# Substitutions in a minibinder against an HK97 gp10 family phage protein

The target was an HK97 gp10 family phage protein from Roseobacteraceae, possibly a single domain of it.

Target sequence: MVETSRFRRKMAAMRTEVREALANAIERNADNVCAEMRIMLAVQYPAVAAKVDIGWTWGDAPRGSITVGKVGGRETDQIAVTIYATAKQGSGFSAAWFEFGTAERFTKDGKSTGRITAGPYFFPVYRANKRRVLTSLRSTLRRAVRKINAS

Starting binder: MDEDEEEAKAMRKDLEEFYKIAEKLYEKAKNGDKEAIKKYLAVLEAINFQLEFYLAMFGEEEEFRRRARR

The two are predicted to dock like this:
């Protein structure tokens, strides 16, 4: 309930042409970053890709997700999304296992349950895109202001 | 040339342009143009967002440099 109310307040605050243009640009950039993350995951772990949900939200990410916040601004403020990756319910694994890897693990009987070599797909993609996203948002602001000036 | 410096320079240029536009809109609003008030507020919001983007991109580096200078 609180998270839904916060989302609605953020949407109501997007009344100006500038706020609307910026929100749309943030959503487009978040979509693109998530698509790149999905591609990277599919390249490194094809069998896992269908079982990990990568998305973004104005509200809270699903429980057990790995997350990075703030496309476009400060966490608590006017205009930011959270990008997340989470394993589907019932899959039996964690999105973090493939990002960070696991050590080799053993049962009480000494049988190896295996290990996962890290294949980062989330944080490196986010970091690689951060500058491009900010440049995109800056250009969006410039265009919106110039449109206002020309009207 | 450092990409961060290029971006920061472009952001400052955008701010200068936004301030000039805001000043023109403010003068129109003072002369009774009610639509100019709405536009002025929108441009002020754009200035605020641009400053927030600058802080998000460069604020950690500036804080580090400040501490290093003592």
């Amino acid at each position: 309930m609180v998270e839904t109310s916060r989302f609605r307040r953020k949407m109501a605050a997007m009344r100006t042409e500038v706020r609307e243009a910026l929100a749309n640009a943030i959503e487009r950039n978040a979509d693109n970053v998530c698509a790149e993350m999905r591609i990277m995951l599919a390249v490194q772990y094809p069998a896992v890709a269908a079982k990990v949900d990568i998305g973004w939200t104005w509200g809270d990410a699903p429980r057990g997700s790995i997350t990075v916040g703030k496309v476009g601004g400060r966490e608590t403020d006017q205009i930011a999304v959270t990008i997340y990756a989470t394993a589907k319910q019932g899959s039996g694994f964690s999105a973090a296992w493939f990002e960070f890897g696991t050590a080799e693990r053993f049962t009480k009987d000494g049988k190896s349950t295996g290990r996962i070599t890290a294949g980062p797909y989330f944080f490196p993609v986010y970091r690689a895109n951060k500058r491009r996203v900010l440049t995109s948002l800056r250009s969006t602001l410039r265009r919106a202001v110039r449109k206002i000036n020309a009207s | 040339m450092d990409e961060d410096e290029e971006e920061a320079k472009a952001m400052r240029k955008d701010l200068e342009e936004f301030y000039k536009i805001a000043e023109k809109l403010y003068e129109k609003a003072k002369n009774g143009d009610k639509e100019a008030i709405k536009k002025y507020l929108a441009v002020l919001e754009a200035i605020n967002f641009q400053l927030e983007f600058y802080l998000a991109m460069f604020g950690e580096e500036e804080e580090f440099r400040r501490r290093a200078r003592r």

All structures and outcomes below were predicted by a model, and none was measured experimentally.

## Contacts along both binder helices

The first mutant was E3D/D14H. In the binder's first helix, Glu3 had formed a salt bridge with target Arg131, and Asp14 with target Arg138 and Arg142. The pair was predicted to be tolerated, and the starting design remained the baseline. Asp3 kept its bridge, while His14 only packed against the two arginines. Binder Glu17 gained a bridge to Arg142, which may have compensated.

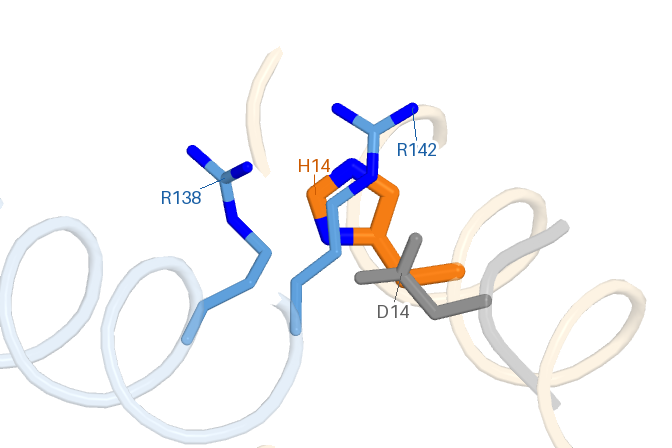
D14H beside target Arg138 and Arg142, with the old side chain gray, the new one orange and target residues blue. The close-ups each come from a single predicted structure, whose polar contacts are dashed; some don't hold up in repeat predictions, and the text doesn't count them.

A46I/E52D changed the second helix, where Ala46 had touched target Val18 and Glu52 had sat near the like-charged target Asp77. Computed binding went up, and this became the baseline. In a shifted pose, Ile46 reached target Leu141, Ala144 and Val145 as well as Val18, and Asp52 formed salt bridges with target Arg6 and Lys10. Fuller hydrophobic packing and the exchange of repulsion for attraction could both have contributed.

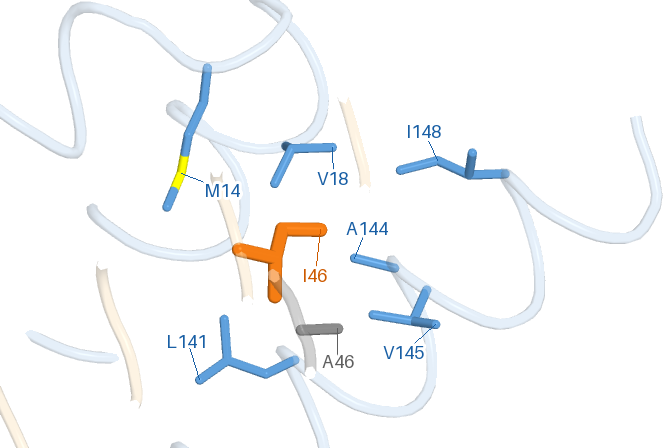
A46I among target Val18, Leu141, Ala144 and Val145.

Next came Q50N/D52N. Binder Gln50 had rested on target Leu141, and Asp52 had paired with Arg6 and Lys10. The mutant was far less likely to bind, by the model. No reliable pose emerged, so there were no new contacts to interpret. Losing the charge at 52 was a plausible cause, but shortening residue 50 could also have mattered.

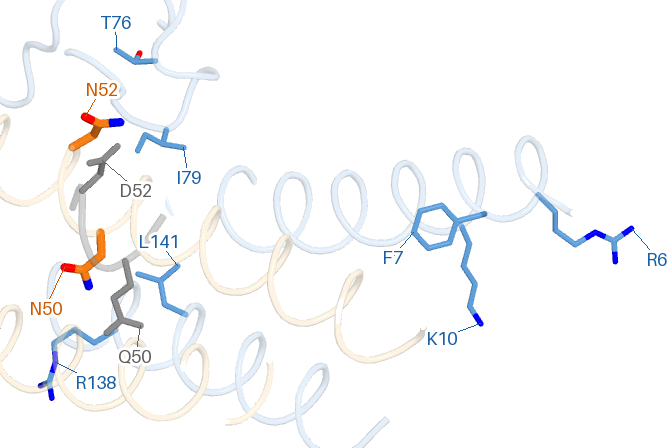
Q50N and D52N with target Arg6, Lys10, Arg138 and Leu141.

D14N/F53L replaced the binder aspartate that bridged Arg138 and Arg142, and a phenylalanine lying against target Phe7, Ile79, Leu134 and Leu137. Computed binding hardly moved, so neither substitution was kept. Asn14 hydrogen-bonded to the backbone of Arg138, and binder Glu7 regained a bridge to that arginine. Leu53 still touched Phe7 and Leu137, perhaps preserving enough of the hydrophobic contact.

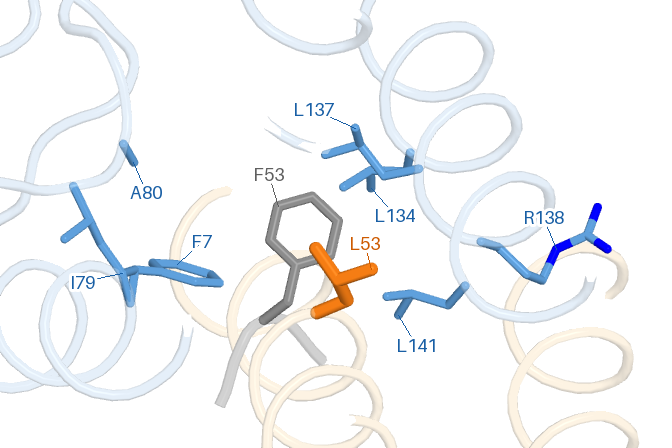
F53L with target Phe7, Ile79, Leu134 and Leu137.

In E3S/M57W, the outgoing Glu3 had packed against target Arg131, and Met57 against target Gln78, Lys130 and Leu134. The model rated these substitutions as tolerated, leaving the baseline in place. Ser3 only grazed Arg131. Trp57 retained the methionine's partners, added Ile79 and hydrogen-bonded to the Gln78 backbone, but binder Phe53 lost Ile79. The gains and losses may simply have cancelled.

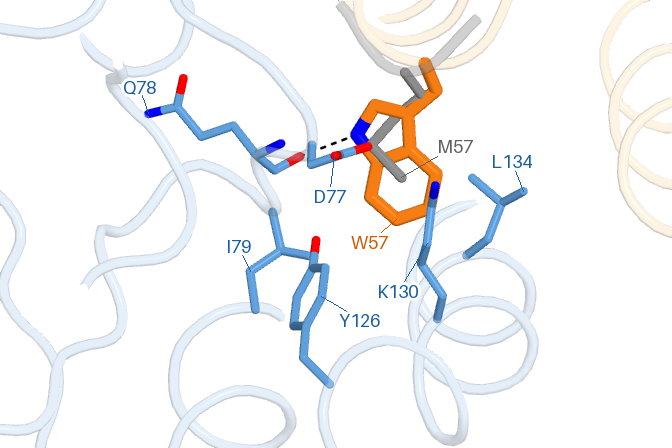
M57W near target Gln78, Ile79, Lys130 and Leu134.

## The second helix and the edges of its footprint

A42K/M57K put lysines in place of Ala42, which had touched target Arg15 and Ile148, and Met57, which had lain on Gln78, Lys130 and Leu134. This was predicted to diminish binding, and the mutant was dropped. Lys42 kept only Ile148, and Lys57 found no stable partner. Both positions had been near basic target residues, so charge repulsion was a reasonable suspect.

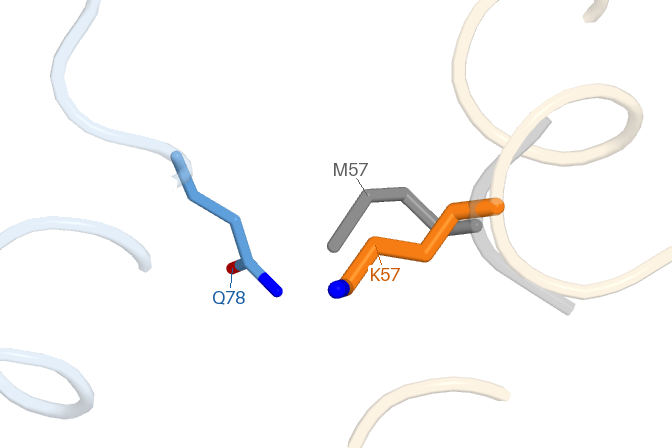
M57K near target Gln78, with the old binder overlaid on the new pose.

D4Y/A42L enlarged binder Asp4, which had barely reached target Lys130, and Ala42, beside Arg15 and Ile148. The modelled interface deteriorated sharply. Tyr4 only brushed target Arg127 and Lys130, and Leu42 kept the alanine's partners. However, the pose moved, and binder Met11 lost Arg138 while Glu17 lost its bridge to Arg142. Extra bulk at 42 may have displaced the binder, although the tyrosine could not be excluded.

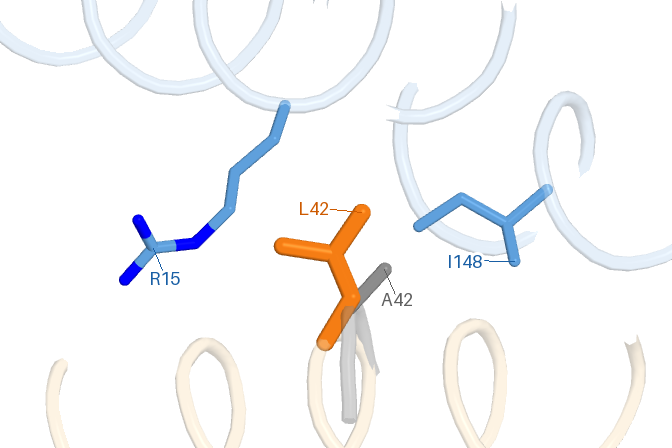
A42L with target Arg15 and Ile148, the old binder being overlaid on the new pose.

For K38M/D52E, the baseline contacts were a marginal one from Lys38 to target Arg15 and the bridges from Asp52 to Arg6 and Lys10. Computed binding went down. The binder settled differently, with Met38 against target Phe7, Lys10, Met11 and Met14, and Glu52 barely reaching Gln78. The new packing apparently did not repay the lost bridges. Either the longer acid fitted poorly or the methionine drew the binder out of position.

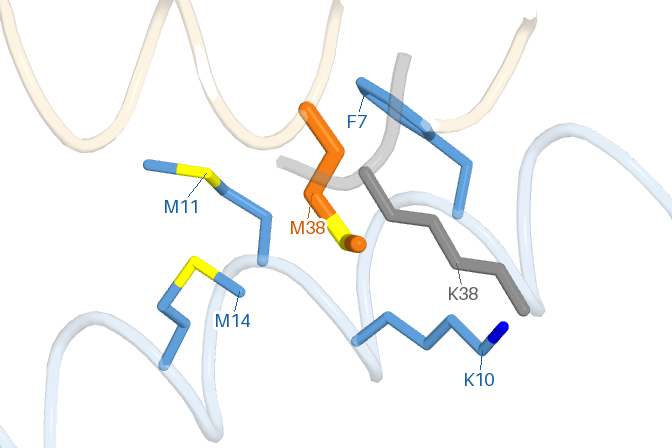
K38M with target Phe7, Lys10, Met11 and Met14.

Q50Y/M57T exchanged the binder glutamine on target Leu141 and the methionine on Gln78, Lys130 and Leu134. The mutant was about as likely to bind as the baseline, by the model, and was not adopted. Tyr50 packed on both Arg138 and Leu141, whereas Thr57 scarcely touched Leu134. Either the tyrosine offset the loss, or the methionine's packing was dispensable.

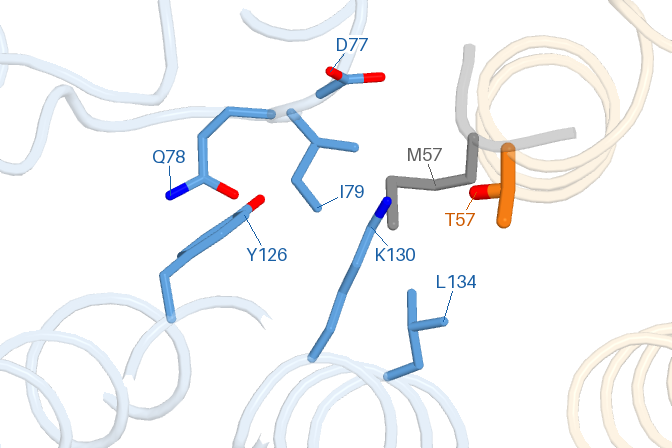
M57T near target Gln78, Lys130 and Leu134.

E17D/A42L shortened Glu17, the binder's bridge to target Arg142, and again enlarged Ala42 next to Arg15 and Ile148. The combination was predicted to be severely damaging. Asp17 kept the bridge and Leu42 added target Met11, but the pose shifted and binder Val43 left Val145. Both mutants containing Leu42 had now moved and fared badly, which suggested that this position needed to stay small, though neither tested it alone.

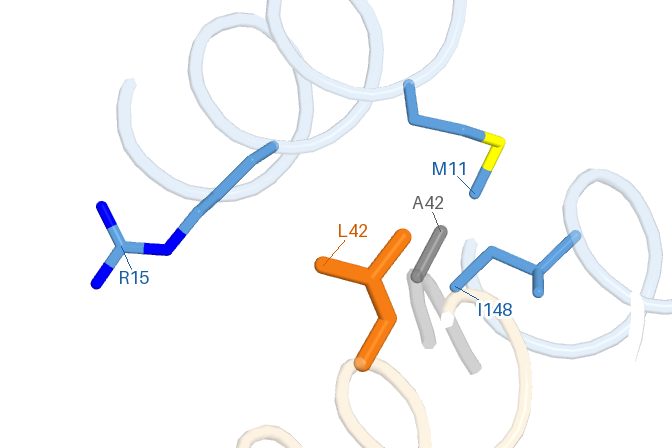
A42L among target Met11, Arg15 and Ile148.

## Around target Arg142 and Lys10

F18Y/N48D made a small change in each binder helix. Phe18 had packed on target Leu141, Arg142 and Val145, and Asn48 had hydrogen-bonded to target Lys10. The pair was predicted to boost binding and joined A46I/E52D in the baseline. Tyr18 gave up Leu141 but kept the other partners and hydrogen-bonded to the Arg142 backbone. Asp48 formed a salt bridge with Lys10. Either polar interaction could have helped, as could new packing from binder Phe53 and Tyr54 onto target Val133 and Leu134.

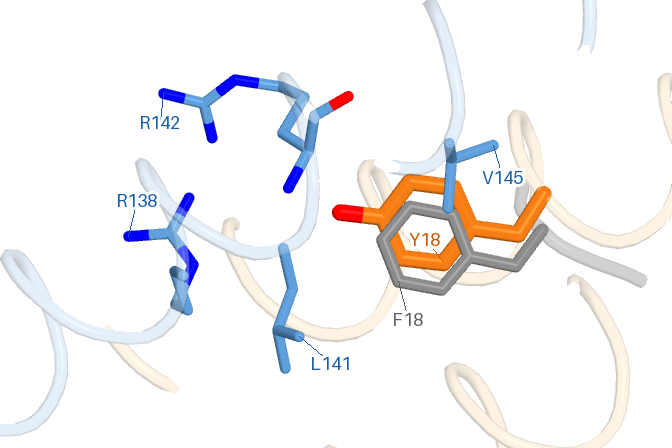
F18Y with target Arg138, Leu141, Arg142 and Val145.

D14N/D52N neutralized two binder aspartates: Asp14 had bridged Arg138 and Arg142, and Asp52 had bridged Arg6 and Lys10. The modelled interface deteriorated, so the baseline stood. Asn14 merely packed on Arg138, while Asn52 hydrogen-bonded to Arg6 and touched Phe7 and Lys10. Since D14N had been tolerated alongside F53L in the earlier baseline, the lost charge at 52 was the likelier cause.

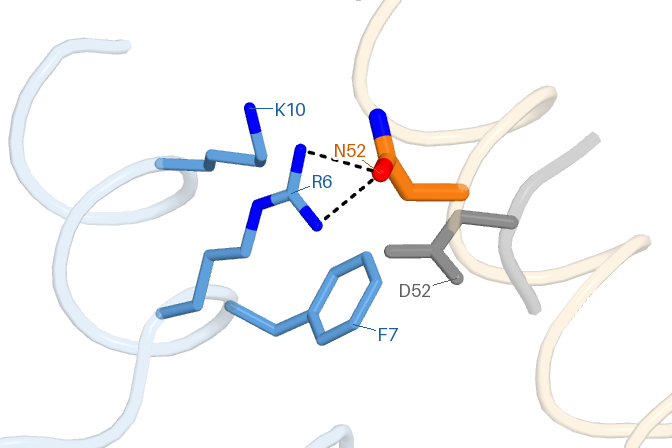
D52N beside target Arg6, Phe7 and Lys10.

A10L/D48Y replaced binder Ala10, in slight contact with target Arg138, and Asp48, paired with target Lys10. Computed binding went down steeply. Leu10 packed on Arg138 and Tyr48 on target Phe7, but the bridge was gone, and in the altered pose binder Phe49 no longer touched Phe7. The tyrosine may have competed with Phe49 for that ring, or the leucine may have crowded the first helix.

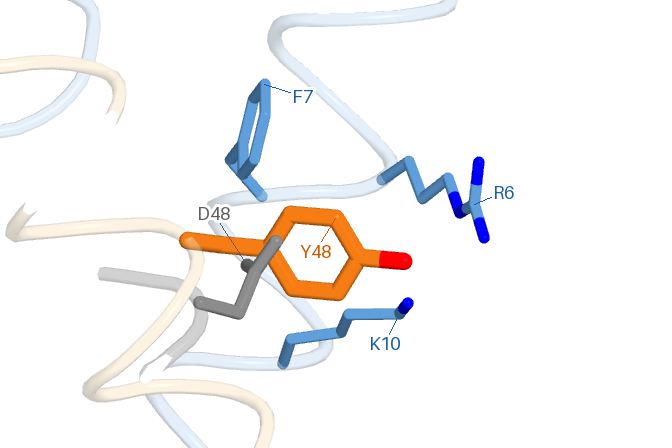
D48Y beside target Arg6, Phe7 and Lys10.

D48Y/E60S combined the same change to the Lys10 partner with one at binder Glu60, which had made no lasting target contact. This mutant was much less likely to bind, by the model. The pose changed, leaving Tyr48 without a stable partner and Ser60 against target Val68 and Gly69, with a hydrogen bond to the Gly69 backbone. Phe49 lost target Phe7 and Met11. With two poor results sharing D48Y, replacing the acid with a ring looked like the common problem.

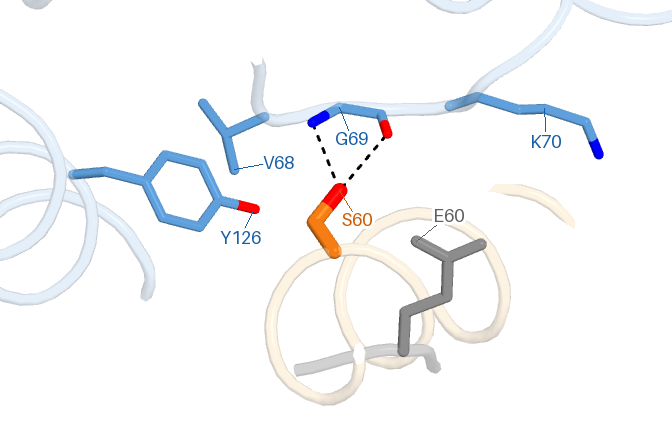
E60S near target Val68 and Gly69, with the old binder overlaid on the new pose.

## The hydrophobic face of the second helix

In I46V/F58Q, the original Ile46 had contacted target Val18, Leu141, Ala144 and Val145, and Phe58 had covered target Lys130, Arg131 and Leu134. The substitutions were predicted to be damaging and were not retained. Val46 reached only Leu141 and Val145, and Gln58 made no persistent contact. Both sites lost nonpolar packing, which probably outweighed a new bridge from binder Glu60 to Lys130.

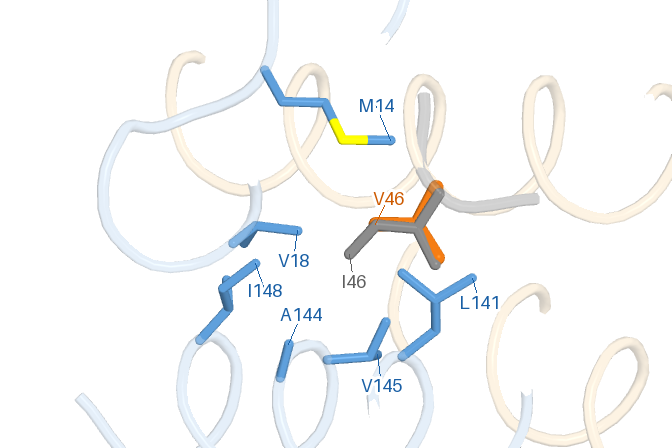
I46V among target Val18, Leu141, Ala144 and Val145.

A10V/F49L altered binder Ala10, at the fringe of Arg138, and Phe49, which had nestled among target Phe7, Lys10, Met11, Met14 and Leu22. It was predicted to diminish binding greatly. Val10 packed on Arg138, while Leu49 lost Met11 and Leu22, and binder Asp52 and Ala56 lost Phe7. Leucine probably underfilled the site. Still, both mutants that enlarged Ala10 did very poorly, so that position may have shared the blame.

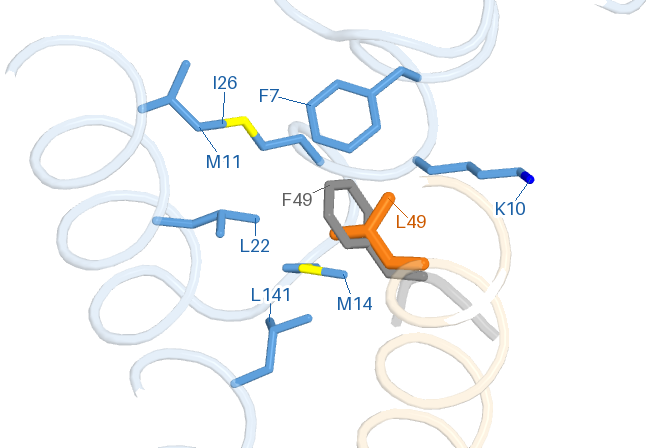
F49L with target Phe7, Lys10, Met11, Met14 and Leu22.

## The whole interface

The best design carried F18Y/A46I/N48D/E52D. It had a confidently modelled interface and was far more likely to bind than the starting design, by the model.

Final binder: MDEDEEEAKAMRKDLEEYYKIAEKLYEKAKNGDKEAIKKYLAVLEIIDFQLDFYLAMFGEEEEFRRRARR

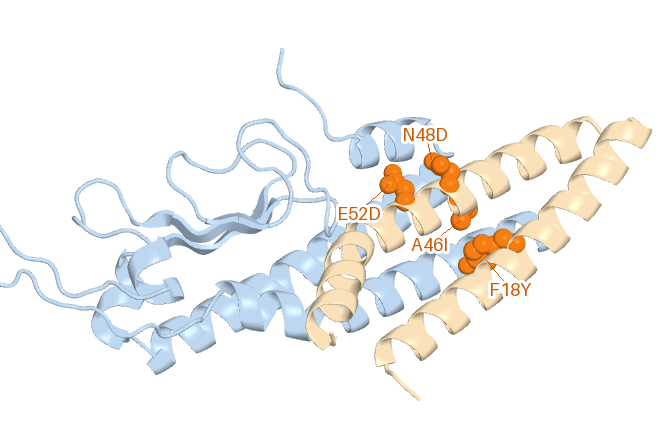
The final complex, with the target pale blue, the binder pale orange and side chains that differ from the start as orange spheres.

The predictions favored a hydrophobic second helix flanked by acids that met this target's basic residues. At its center, they favored isoleucine at binder position 46 against target Val18, Leu141, Ala144 and Val145, and phenylalanine at 49 against target Phe7, Met11, Met14 and Leu22. Binder Phe53 and Phe58 extended that packing to target Leu134. Aspartates at 48 and 52 suited target Lys10, with Asp52 also reaching Arg6. On the first helix, Tyr18 combined packing on target Val145 with a hydrogen bond to the Arg142 backbone.

Binder positions 3, 14, 50, 53 and 57 accepted some changes without a net predicted gain. The predictions argued against larger residues at 10 and 42, lysine at 57, tyrosine at 48, asparagine or glutamate at 52, and smaller side chains at 46, 49 and 58. Because every mutant carried two substitutions, each of these preferences was an inference from paired changes.